The starting design is a 119-residue nanobody, modelled against an HPt domain-containing protein from Gammaproteobacteria. It sits across a helical face of this target, holding on with all three CDR loops and a patch of framework.

Target sequence: MKTQICDPTILNLQILADIYGDESSETIVAALSGFYQAAKPYITALQQSFLEQDLSALSTVAHSLNGICGLTGVIRLATLCRQLEQAAKAKQKSVVSNLMAELTVHWPVLEKQLNFVLKQYGGADAEGIIC

Starting nanobody: QVQLQESGGGLVQAGGSLRLSCAASGTKLRSYDMGWYRQAPGKQREWVAGILSVKLIFYADFVKGRFTISRDNAKNTVFLQMNSLKPEDTAVYYCNRLPHGFLPGGGPWGKGTQVTVSS

Here is the predicted structure of the unmutated complex.
């Protein structure tokens, strides 16, 4: 089932379905729930490494989070992670700061879209948000 | 095959302390990002604390400085020191590698260790 509920540049369900070869609600719920559980600690770690101004740790965390994003269709978050990794390796502190500001705005939006999709497919944390 | 064994839970009064241990066999924990999770009855498992292989330490917001994660590479063990415990901390506590829950079915979980905090 193809559902275009929210902005696909934030969360693209067709990419996720293509990755797993299955559009069933069970597969969608498992993949998105797994993504959220995997990503949430790394979002926190990314913010903490920025707070500590540890660009080496930030680059490593961004690399890991990008890998997590690559299997779920979260296009904007994946782009931010790749840009953060590159900027941190290049020690471009102002670029890193700008990208972290964008991530801080984006992550709550992605969380809301995830919760909305999980509710549509019968997930445990349900909010009726229409994009 | 990696085996993780949690221990150190128990019954404690509110305001008390416990120290949880997560011992690993079949792998060297220092090479992995590690985390503690908890699951209360009827609730989803939630992340509590993390320690990355690059030594960055970070906590979920609800911890509020009450818990401390640490790692002893010589003992191949990760610890969670829990202070100022509250009844809402009652749960089964698990350790696992980060990231976890990424694939359907997840990786293997241990049996966990029960923490019960009474008023």
């Amino acid at each position: 089932m193809k559902t275009q509920i929210c902005d696909p540049t934030i969360l693209n369900l067709q990419i996720l379905a293509d990755i797993y070869g299955d559009e069933s609600s069970e597969t969608i719920v498992a993949a998105l729930s797994g993504f959220y559980q995997a990503a949430k600690p790394y979002i926190t770690a990314l913010q903490q490494s920025f707070l500590e101004q540890d660009l080496s740790a930030l680059s490593t965390v961004a690399h890991s989070l990008n890998g997590i994003c690559g299997l779920t269709g979260v296009i904007r978050l994946a782009t931010l992670c790749r840009q953060l990794e590159q900027a941190a390796k290049a020690k471009q502190k102002s670029v890193v700061s700008n990208l972290m500001a964008e991530l801080t705005v984006h992550w709550p939006v992605l969380e809301k879209q995830l919760n909305f999709v999980l509710k549509q497919y019968g997930g445990a944390d349900a909010e009726g948000i229409i994009c | 095959q990696v085996q993780l064994q949690e221990s150190g839970g128990g019954l404690v009064q509110a305001g008390g302390s416990l120290r949880l241990s997560c011992a690993a066999s079949g792998t060297k924990l220092r090479s992995y990002d590690m985390g503690w999770y908890r699951q209360a009855p009827g609730k989803q498992r939630e992340w509590v604390a993390g320690i990355l292989s690059v030594k960055l330490i970070f906590y979920a917001d609800f911890v509020k400085g009450r818990f401390t994660i640490s790692r002893d590479n010589a003992k191949n063990t990760v610890f969670l020191q829990m202070n100022s415990l509250k009844p809402e901390d009652t749960a089964v506590y698990y350790c696992n590698r980060l990231p976890h829950g990424f694939l359907p079915g997840g990786g293997p979980w241990g049996k966990g260790t029960q923490v019960t905090v009474s008023s």

Residues are numbered sequentially along each chain, not by an antibody scheme. From CDR1, Asp33 hydrogen-bonds to the target's Tyr42. In CDR2, Val54 rests on the target's Ala57, Leu56 covers its Ala45, Gln48 and Ser49, and Phe58 joins framework Trp47 over its Pro41 and Thr44. From CDR3, Leu98 and Pro99 flank the target's Tyr42, while Phe102 reaches a mostly hydrophobic patch formed by target residues Phe35, Ala38, Ile68, Leu71 and Thr72.

Nothing here was measured: every structure and outcome comes from a prediction model. Each variant mutates the best design so far, called the parent, and is compared with it.

## Variant 1: G101E

G101E is likely to be highly beneficial for binding. Gly101, in CDR3, only grazes the target's Gly34 and Gln37. The glutamate instead lies against the target's Gly67, while the binder's Phe102 loses touch with target Leu71. No salt bridge appears, so the gain may come from covering more surface, or from replacing a flexible glycine in the loop. This variant becomes the parent.

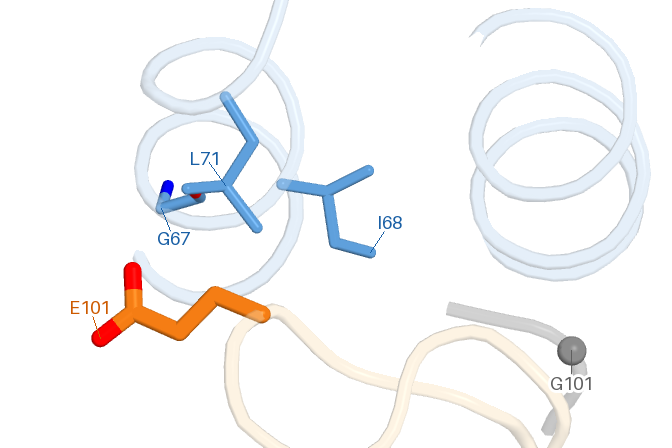
G101E near target Gly67, Ile68 and Leu71, with the old binder laid onto the new pose, the old side chain in gray, the new one in orange and target residues in blue. These views use one predicted model apiece and draw its polar contacts as dashes; the text follows the consensus of the predictions, so the two can differ.

## Variant 2: D33I

The short version for D33I: likely much worse binding. Asp33 accepts a hydrogen bond from the target's Tyr42, which isoleucine cannot do, and the model no longer places the nanobody reliably. This CDR1 position appears to need a small polar partner for the tyrosine. The parent stays.

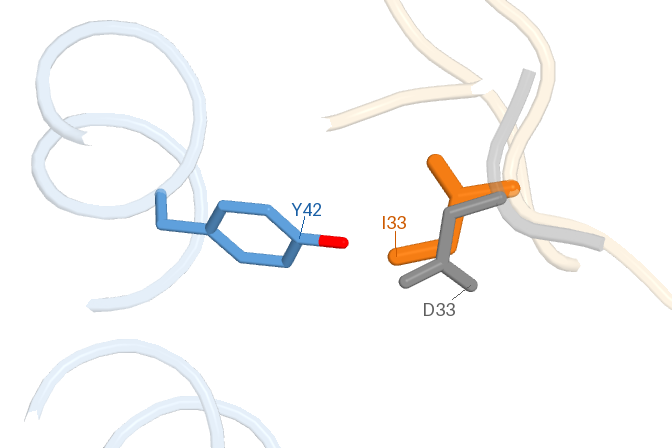
D33I beside target Tyr42, with the variant laid onto the parent's pose.

## Variant 3: L56Y and H100P

After L56Y and H100P, the predicted affinity is far lower. Tyr56 keeps the leucine's contacts and adds hydrogen bonds to the target's Glu52 and Ser49 backbone. In CDR3, His100 brushed the target's Ile68, whereas proline makes no lasting contact. The pose shifts, pulling the binder's Trp47 off target Thr44 and its Glu101 off target Gly67. Proline may bend the loop unfavorably, though the two mutations cannot be separated here. Neither is kept.

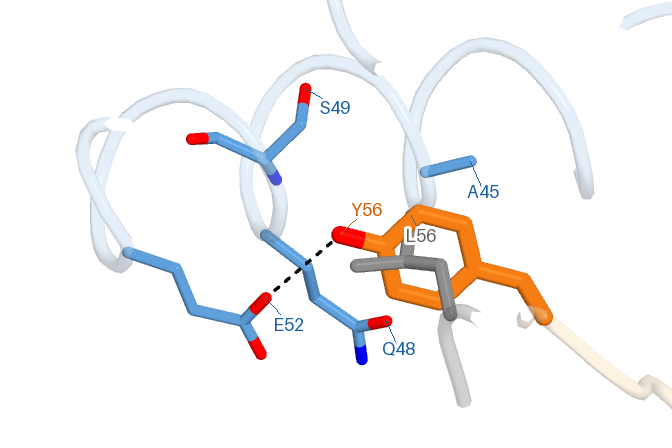
L56Y with target Ala45, Gln48, Ser49 and Glu52.

## Variant 4: L56S

Due to L56S, the modelled interaction is severely undermined. Leucine spans the target's Ala45, Gln48 and Ser49, and with serine in its place no dependable binding mode emerges. Serine is probably too short to cover this stretch of helix, and its hydroxyl does not compensate. The parent is unchanged.

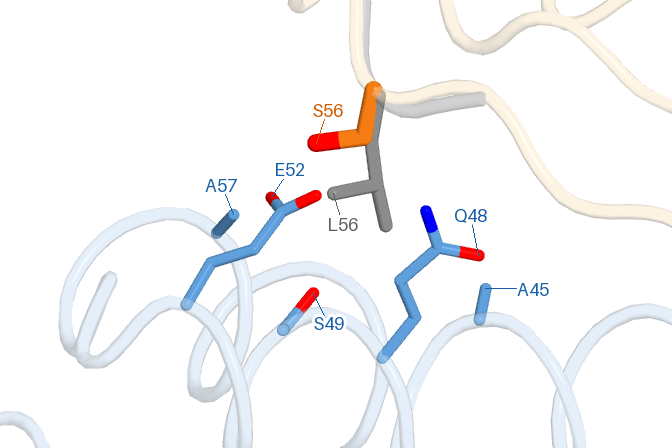
L56S with target Ala45, Gln48, Ser49, Glu52 and Ala57.

## Variant 5: F58P, L98R and P104R

Together, F58P, L98R and P104R are likely to be very detrimental to binding. In the parent, Phe58 covers the target's Pro41, Thr44, Ala45 and Gln48, Leu98 sits on its Pro41 and Tyr42, and Pro104 skims its Gly34 and Ala38. The variant has no settled position on the target. Removing an aromatic ring and bringing charges to a largely nonpolar surface could each do harm. All three mutations are dropped.

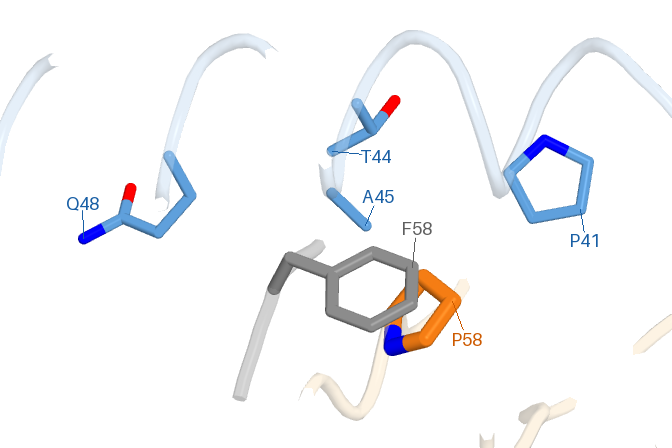
F58P with target Pro41, Thr44, Ala45 and Gln48.

## Variant 6: D33Y and I57Y

For D33Y with I57Y, the short version is that binding is likely much worse. The binder's Ile57 only brushes the target's Gln48, but Asp33 supplies the hydrogen bond to its Tyr42. With both replaced, the docking becomes uncertain. Tyrosine can hydrogen-bond, yet is probably too long to stand in for aspartate. That fits D33I, although I57Y may contribute. The parent stands.

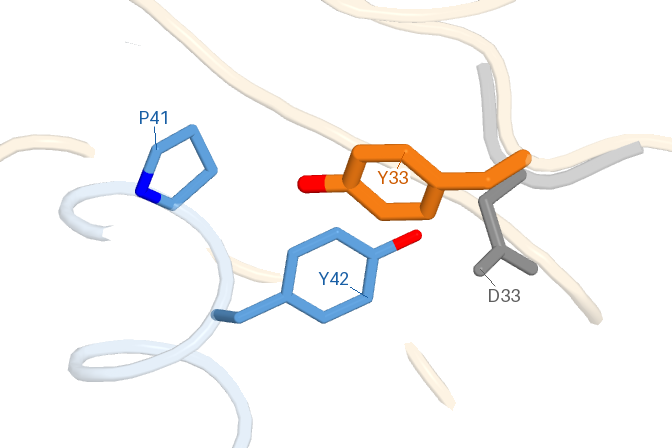
D33Y near target Pro41 and Tyr42, with the variant laid onto the parent's pose.

## Variant 7: S31K, L56Y and P99G

After S31K, L56Y and P99G, the computed affinity is about the same. Binder position 31 makes no stable contact as either serine or lysine. Tyr56 again hydrogen-bonds to the target's Glu52 and Ser49 backbone, and also reaches its Val61. Gly99, however, loosens the contact proline made with target Ala38, and a shift in pose costs the binder's Trp47, Phe58 and Glu101 some contact. Gains and losses may cancel, and the parent is retained.

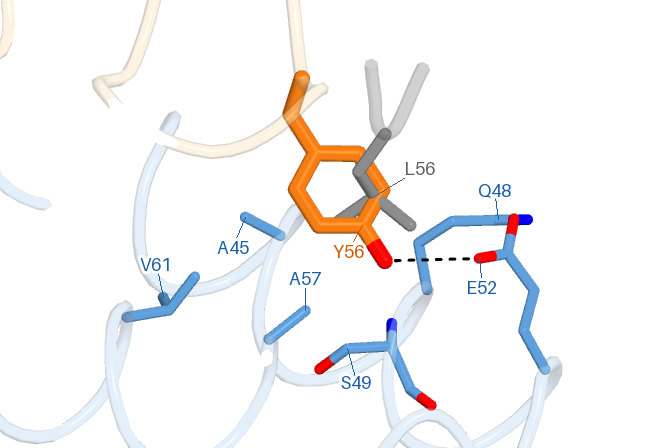
L56Y with target Ala45, Gln48, Ser49, Glu52, Ala57 and Val61.

## Variant 8: L56Y, P99G and F102A

With L56Y, P99G and F102A, the predicted interaction is essentially undisturbed in strength. Tyr56 makes the same hydrogen bonds and Gly99 again only grazes the target. Phe102 has no persistent contact in this parent, so alanine presumably gives up little. As the pose moves, the binder's Leu52 settles on target Tyr42, while its Trp47 leaves target Pro41 and Thr44. These mutations are not carried forward.

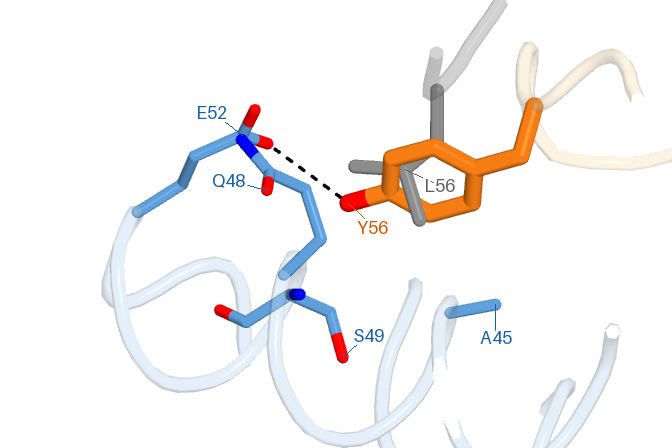
L56Y with target Ala45, Gln48, Ser49 and Glu52.

## Variant 9: K55G and L56Y

Relative to the parent, K55G with L56Y is likely beneficial for binding. Neither lysine nor glycine at binder position 55 holds onto the target. Tyr56, though, now hydrogen-bonds to the target's Gln48 as well as its Glu52 and Ser49 backbone, and rests against its Ala57. In the shifted pose, the backbones of binder Ile57 and Leu98 bond to target Gln48 and Tyr42 respectively. The binder's Phe102 regains target Leu71, while Glu101 leaves Gly67.

Earlier variants with L56Y brought no net gain, so the glycine may let CDR2 seat the ring better, although K55G is not tested alone. Both mutations enter the new parent.

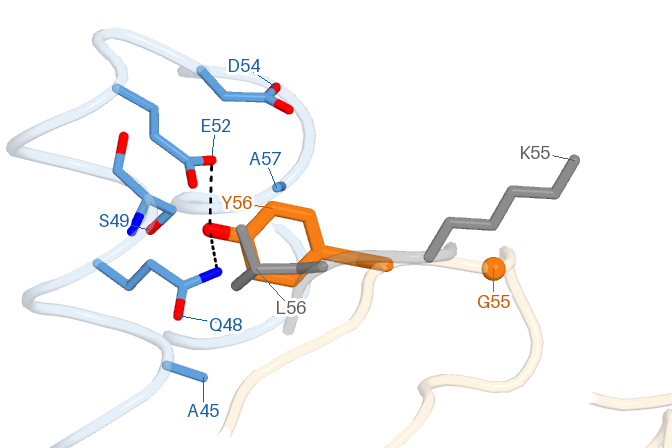
L56Y and K55G with target Ala45, Gln48, Ser49, Glu52, Asp54 and Ala57.

## Variant 10: Y56E, F58K and P99L

The short version for Y56E, F58K and P99L: likely far weaker binding. The model cannot settle on a complex. Glutamate removes the Tyr56 ring and could repel the target's Glu52. Lysine replaces the Phe58 ring over the target's nonpolar Pro41 and Ala45, and leucine may crowd the spot where Pro99 meets target Ala38, Tyr42 and Ile68. Any of these could be responsible, and none is kept.

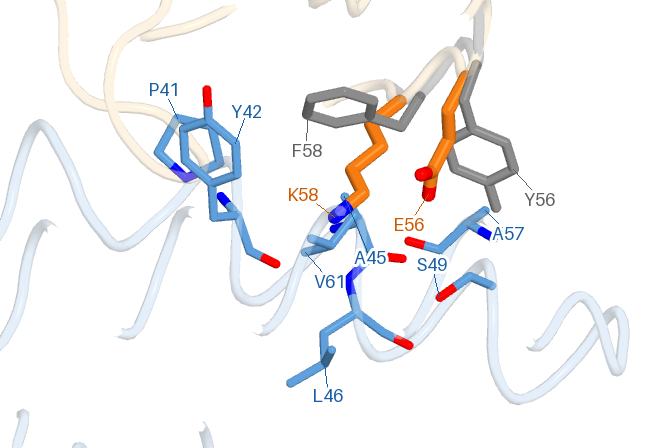
Y56E and F58K near target Pro41, Tyr42, Ala45, Ser49 and Ala57, with the variant laid onto the parent's pose.

## Variant 11: D33I, L52R and F58Y

After D33I, L52R and F58Y, the expected affinity is much lower. The binding mode becomes unreliable, as it did with D33I alone, so losing the hydrogen bond to the target's Tyr42 may be explanation enough. That leaves little to conclude about arginine where Leu52 skims target Tyr42, Thr60 and Val61, or about an added hydroxyl where Phe58 covers target Pro41 and Ala45. The parent stays.

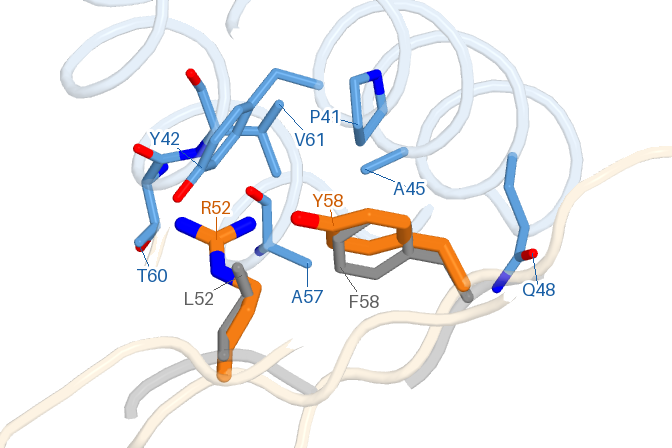
L52R and F58Y near target Pro41, Tyr42, Ala45, Thr60 and Val61, with the variant laid onto the parent's pose.

## Variant 12: L52Q, Y56R and Y59Q

Due to L52Q, Y56R and Y59Q, the predicted interaction is badly undermined. The binder's Leu52 and Tyr59 touch the target only lightly, the latter at Thr44 and Gln48, so suspicion falls mainly on Y56R. Arginine could in principle pair with the target's Glu52, but no convincing complex appears. Its flexible chain may be a poor substitute for a ring that both packs and hydrogen-bonds. The variant is set aside.

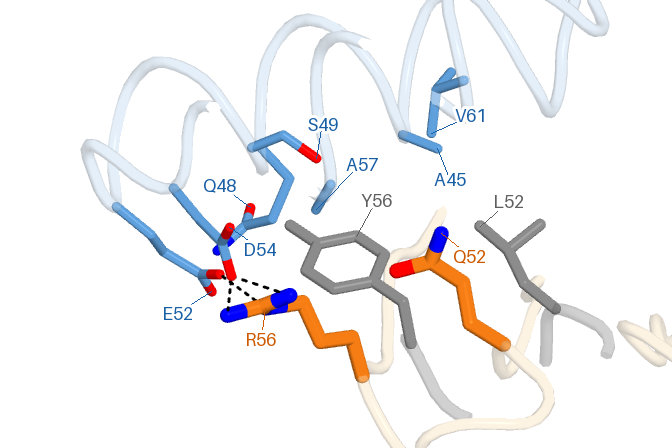
Y56R and L52Q near target Gln48, Ser49, Glu52, Ala57 and Val61.

## Variant 13: Y59P and L98A

Y59P with L98A is likely to be strongly detrimental to binding. Leu98 leans on the target's Pro41 and Tyr42, with a backbone hydrogen bond to the latter, whereas alanine hardly reaches Tyr42. Proline at binder position 59 loses the tyrosine's light contacts and may distort the strand. The pose shifts, and Tyr56 lets go of target Ala57 and its hydrogen bond to Gln48. Either mutation could be the cause, and both are discarded.

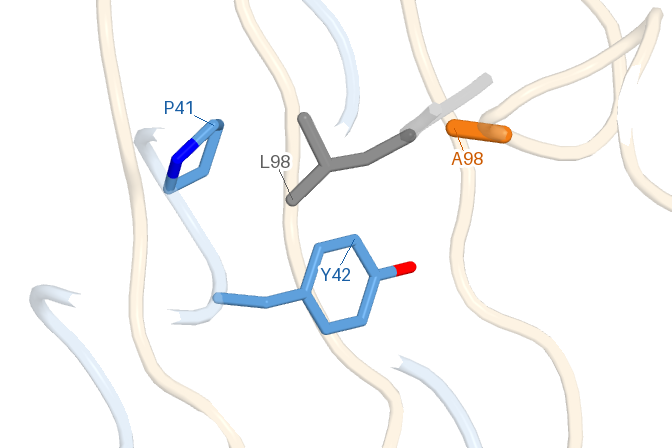
L98A with target Pro41 and Tyr42.

## Variant 14: F102A

The short version for F102A: likely no real change in binding. Phenylalanine touches the target's Leu71, while alanine sits against its Gly34 instead. Since so large a truncation costs so little, the ring apparently contributes little in this parent. Phe102 remains for the next variant.

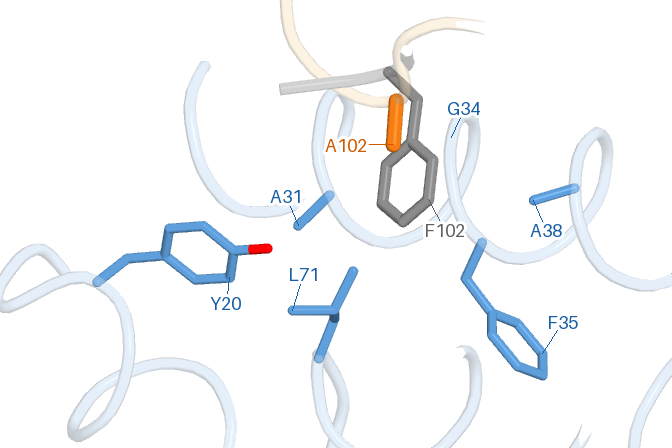
F102A near target Gly34, Phe35, Ala38 and Leu71.

## Variant 15: I57S, P99G and F102M

After I57S, P99G and F102M, the predicted affinity is higher. Ser57 preserves the hydrogen bond to the target's Gln48, which needs only the binder's backbone. Gly99 gives up most of proline's contact, but Met102 spreads across target Phe35, Ala38, Ile68 and Leu71, where phenylalanine met only Leu71. The binder's Asp33 gains a hydrogen bond to target Ser64, and its Leu52 settles on target Thr60 and Val61. Leu98 loses its contact with target Pro41 and its backbone bond to Tyr42.

A flexible methionine on a more pliable loop may fit the hydrophobic patch better, though no single mutation can take the credit. All three are carried forward.

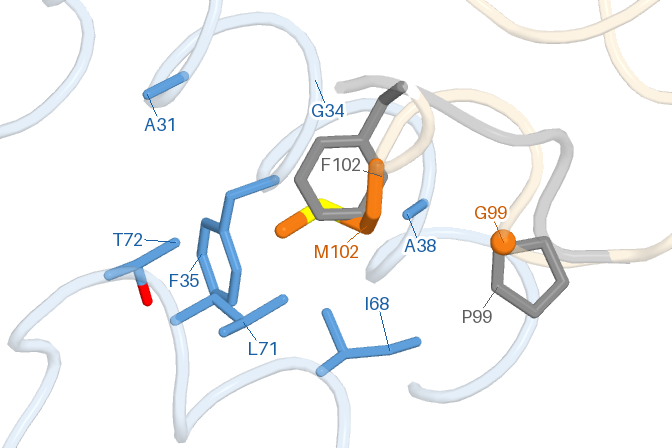
F102M and P99G near target Phe35, Ala38, Ile68, Leu71 and Thr72.

## Variant 16: D33F and G99I

Due to D33F and G99I, the modelled interaction is greatly weakened, and the nanobody's placement becomes uncertain. Phenylalanine cannot make the hydrogen bonds that Asp33 forms with the target's Tyr42 and Ser64, consistent with the other replacements there. A branched isoleucine may also crowd the target's Ala38, which Gly99 just skims. The parent is kept.

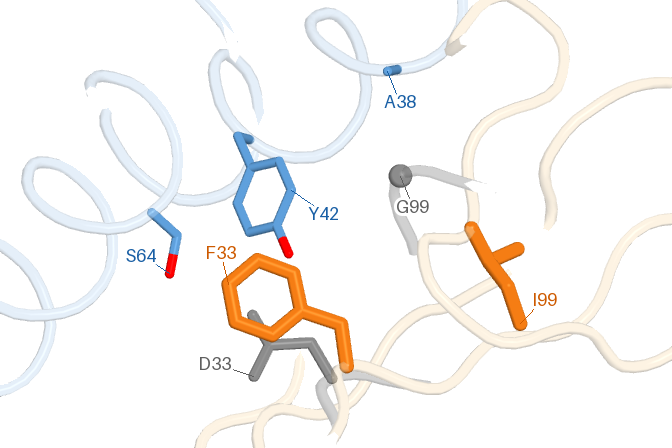
D33F and G99I with target Ala38, Tyr42 and Ser64, the variant laid onto the parent's pose.

## What this target wants

The best design is variant 15, carrying K55G, L56Y, I57S, P99G, G101E and F102M. It is predicted to bind far better than the start, and the model is confident in its interface.

Final nanobody: QVQLQESGGGLVQAGGSLRLSCAASGTKLRSYDMGWYRQAPGKQREWVAGILSVGYSFYADFVKGRFTISRDNAKNTVFLQMNSLKPEDTAVYYCNRLGHEMLPGGGPWGKGTQVTVSS

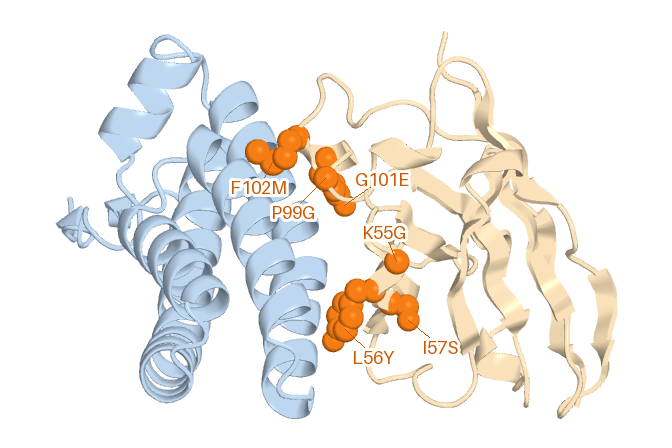
The final complex, with the target in pale blue, the binder in pale orange and side chains that differ from the start as orange spheres.

The predictions favor a short hydrogen-bond acceptor, aspartate, at binder position 33, facing the target's Tyr42 and Ser64. Position 56 needs bulk, with tyrosine beside Gly55 doing best, bonding to the target's Gln48, Ser49 and Glu52. Glutamate at 101 gives the one large gain from a single mutation. It ends up against target Gly34, Gln37 and Ala38, so its benefit may not depend on one particular contact.

Around these, the favored design keeps hydrophobic side chains: Trp47 and Phe58 over the target's Pro41, Leu52 on its Thr60 and Val61, Leu98 on its Tyr42, and Met102 in the patch between its Phe35 and Leu71. Position 57 bonds through its backbone and accepts serine.

The clearest things to avoid are a bulky or nonpolar residue at 33 and a small one at 56. Charges at 52, 56, 58 or 98, large side chains at 99, and new prolines at 58, 59 or 100 also appear only in variants predicted to be much worse, but always alongside other mutations, so those warnings are less certain.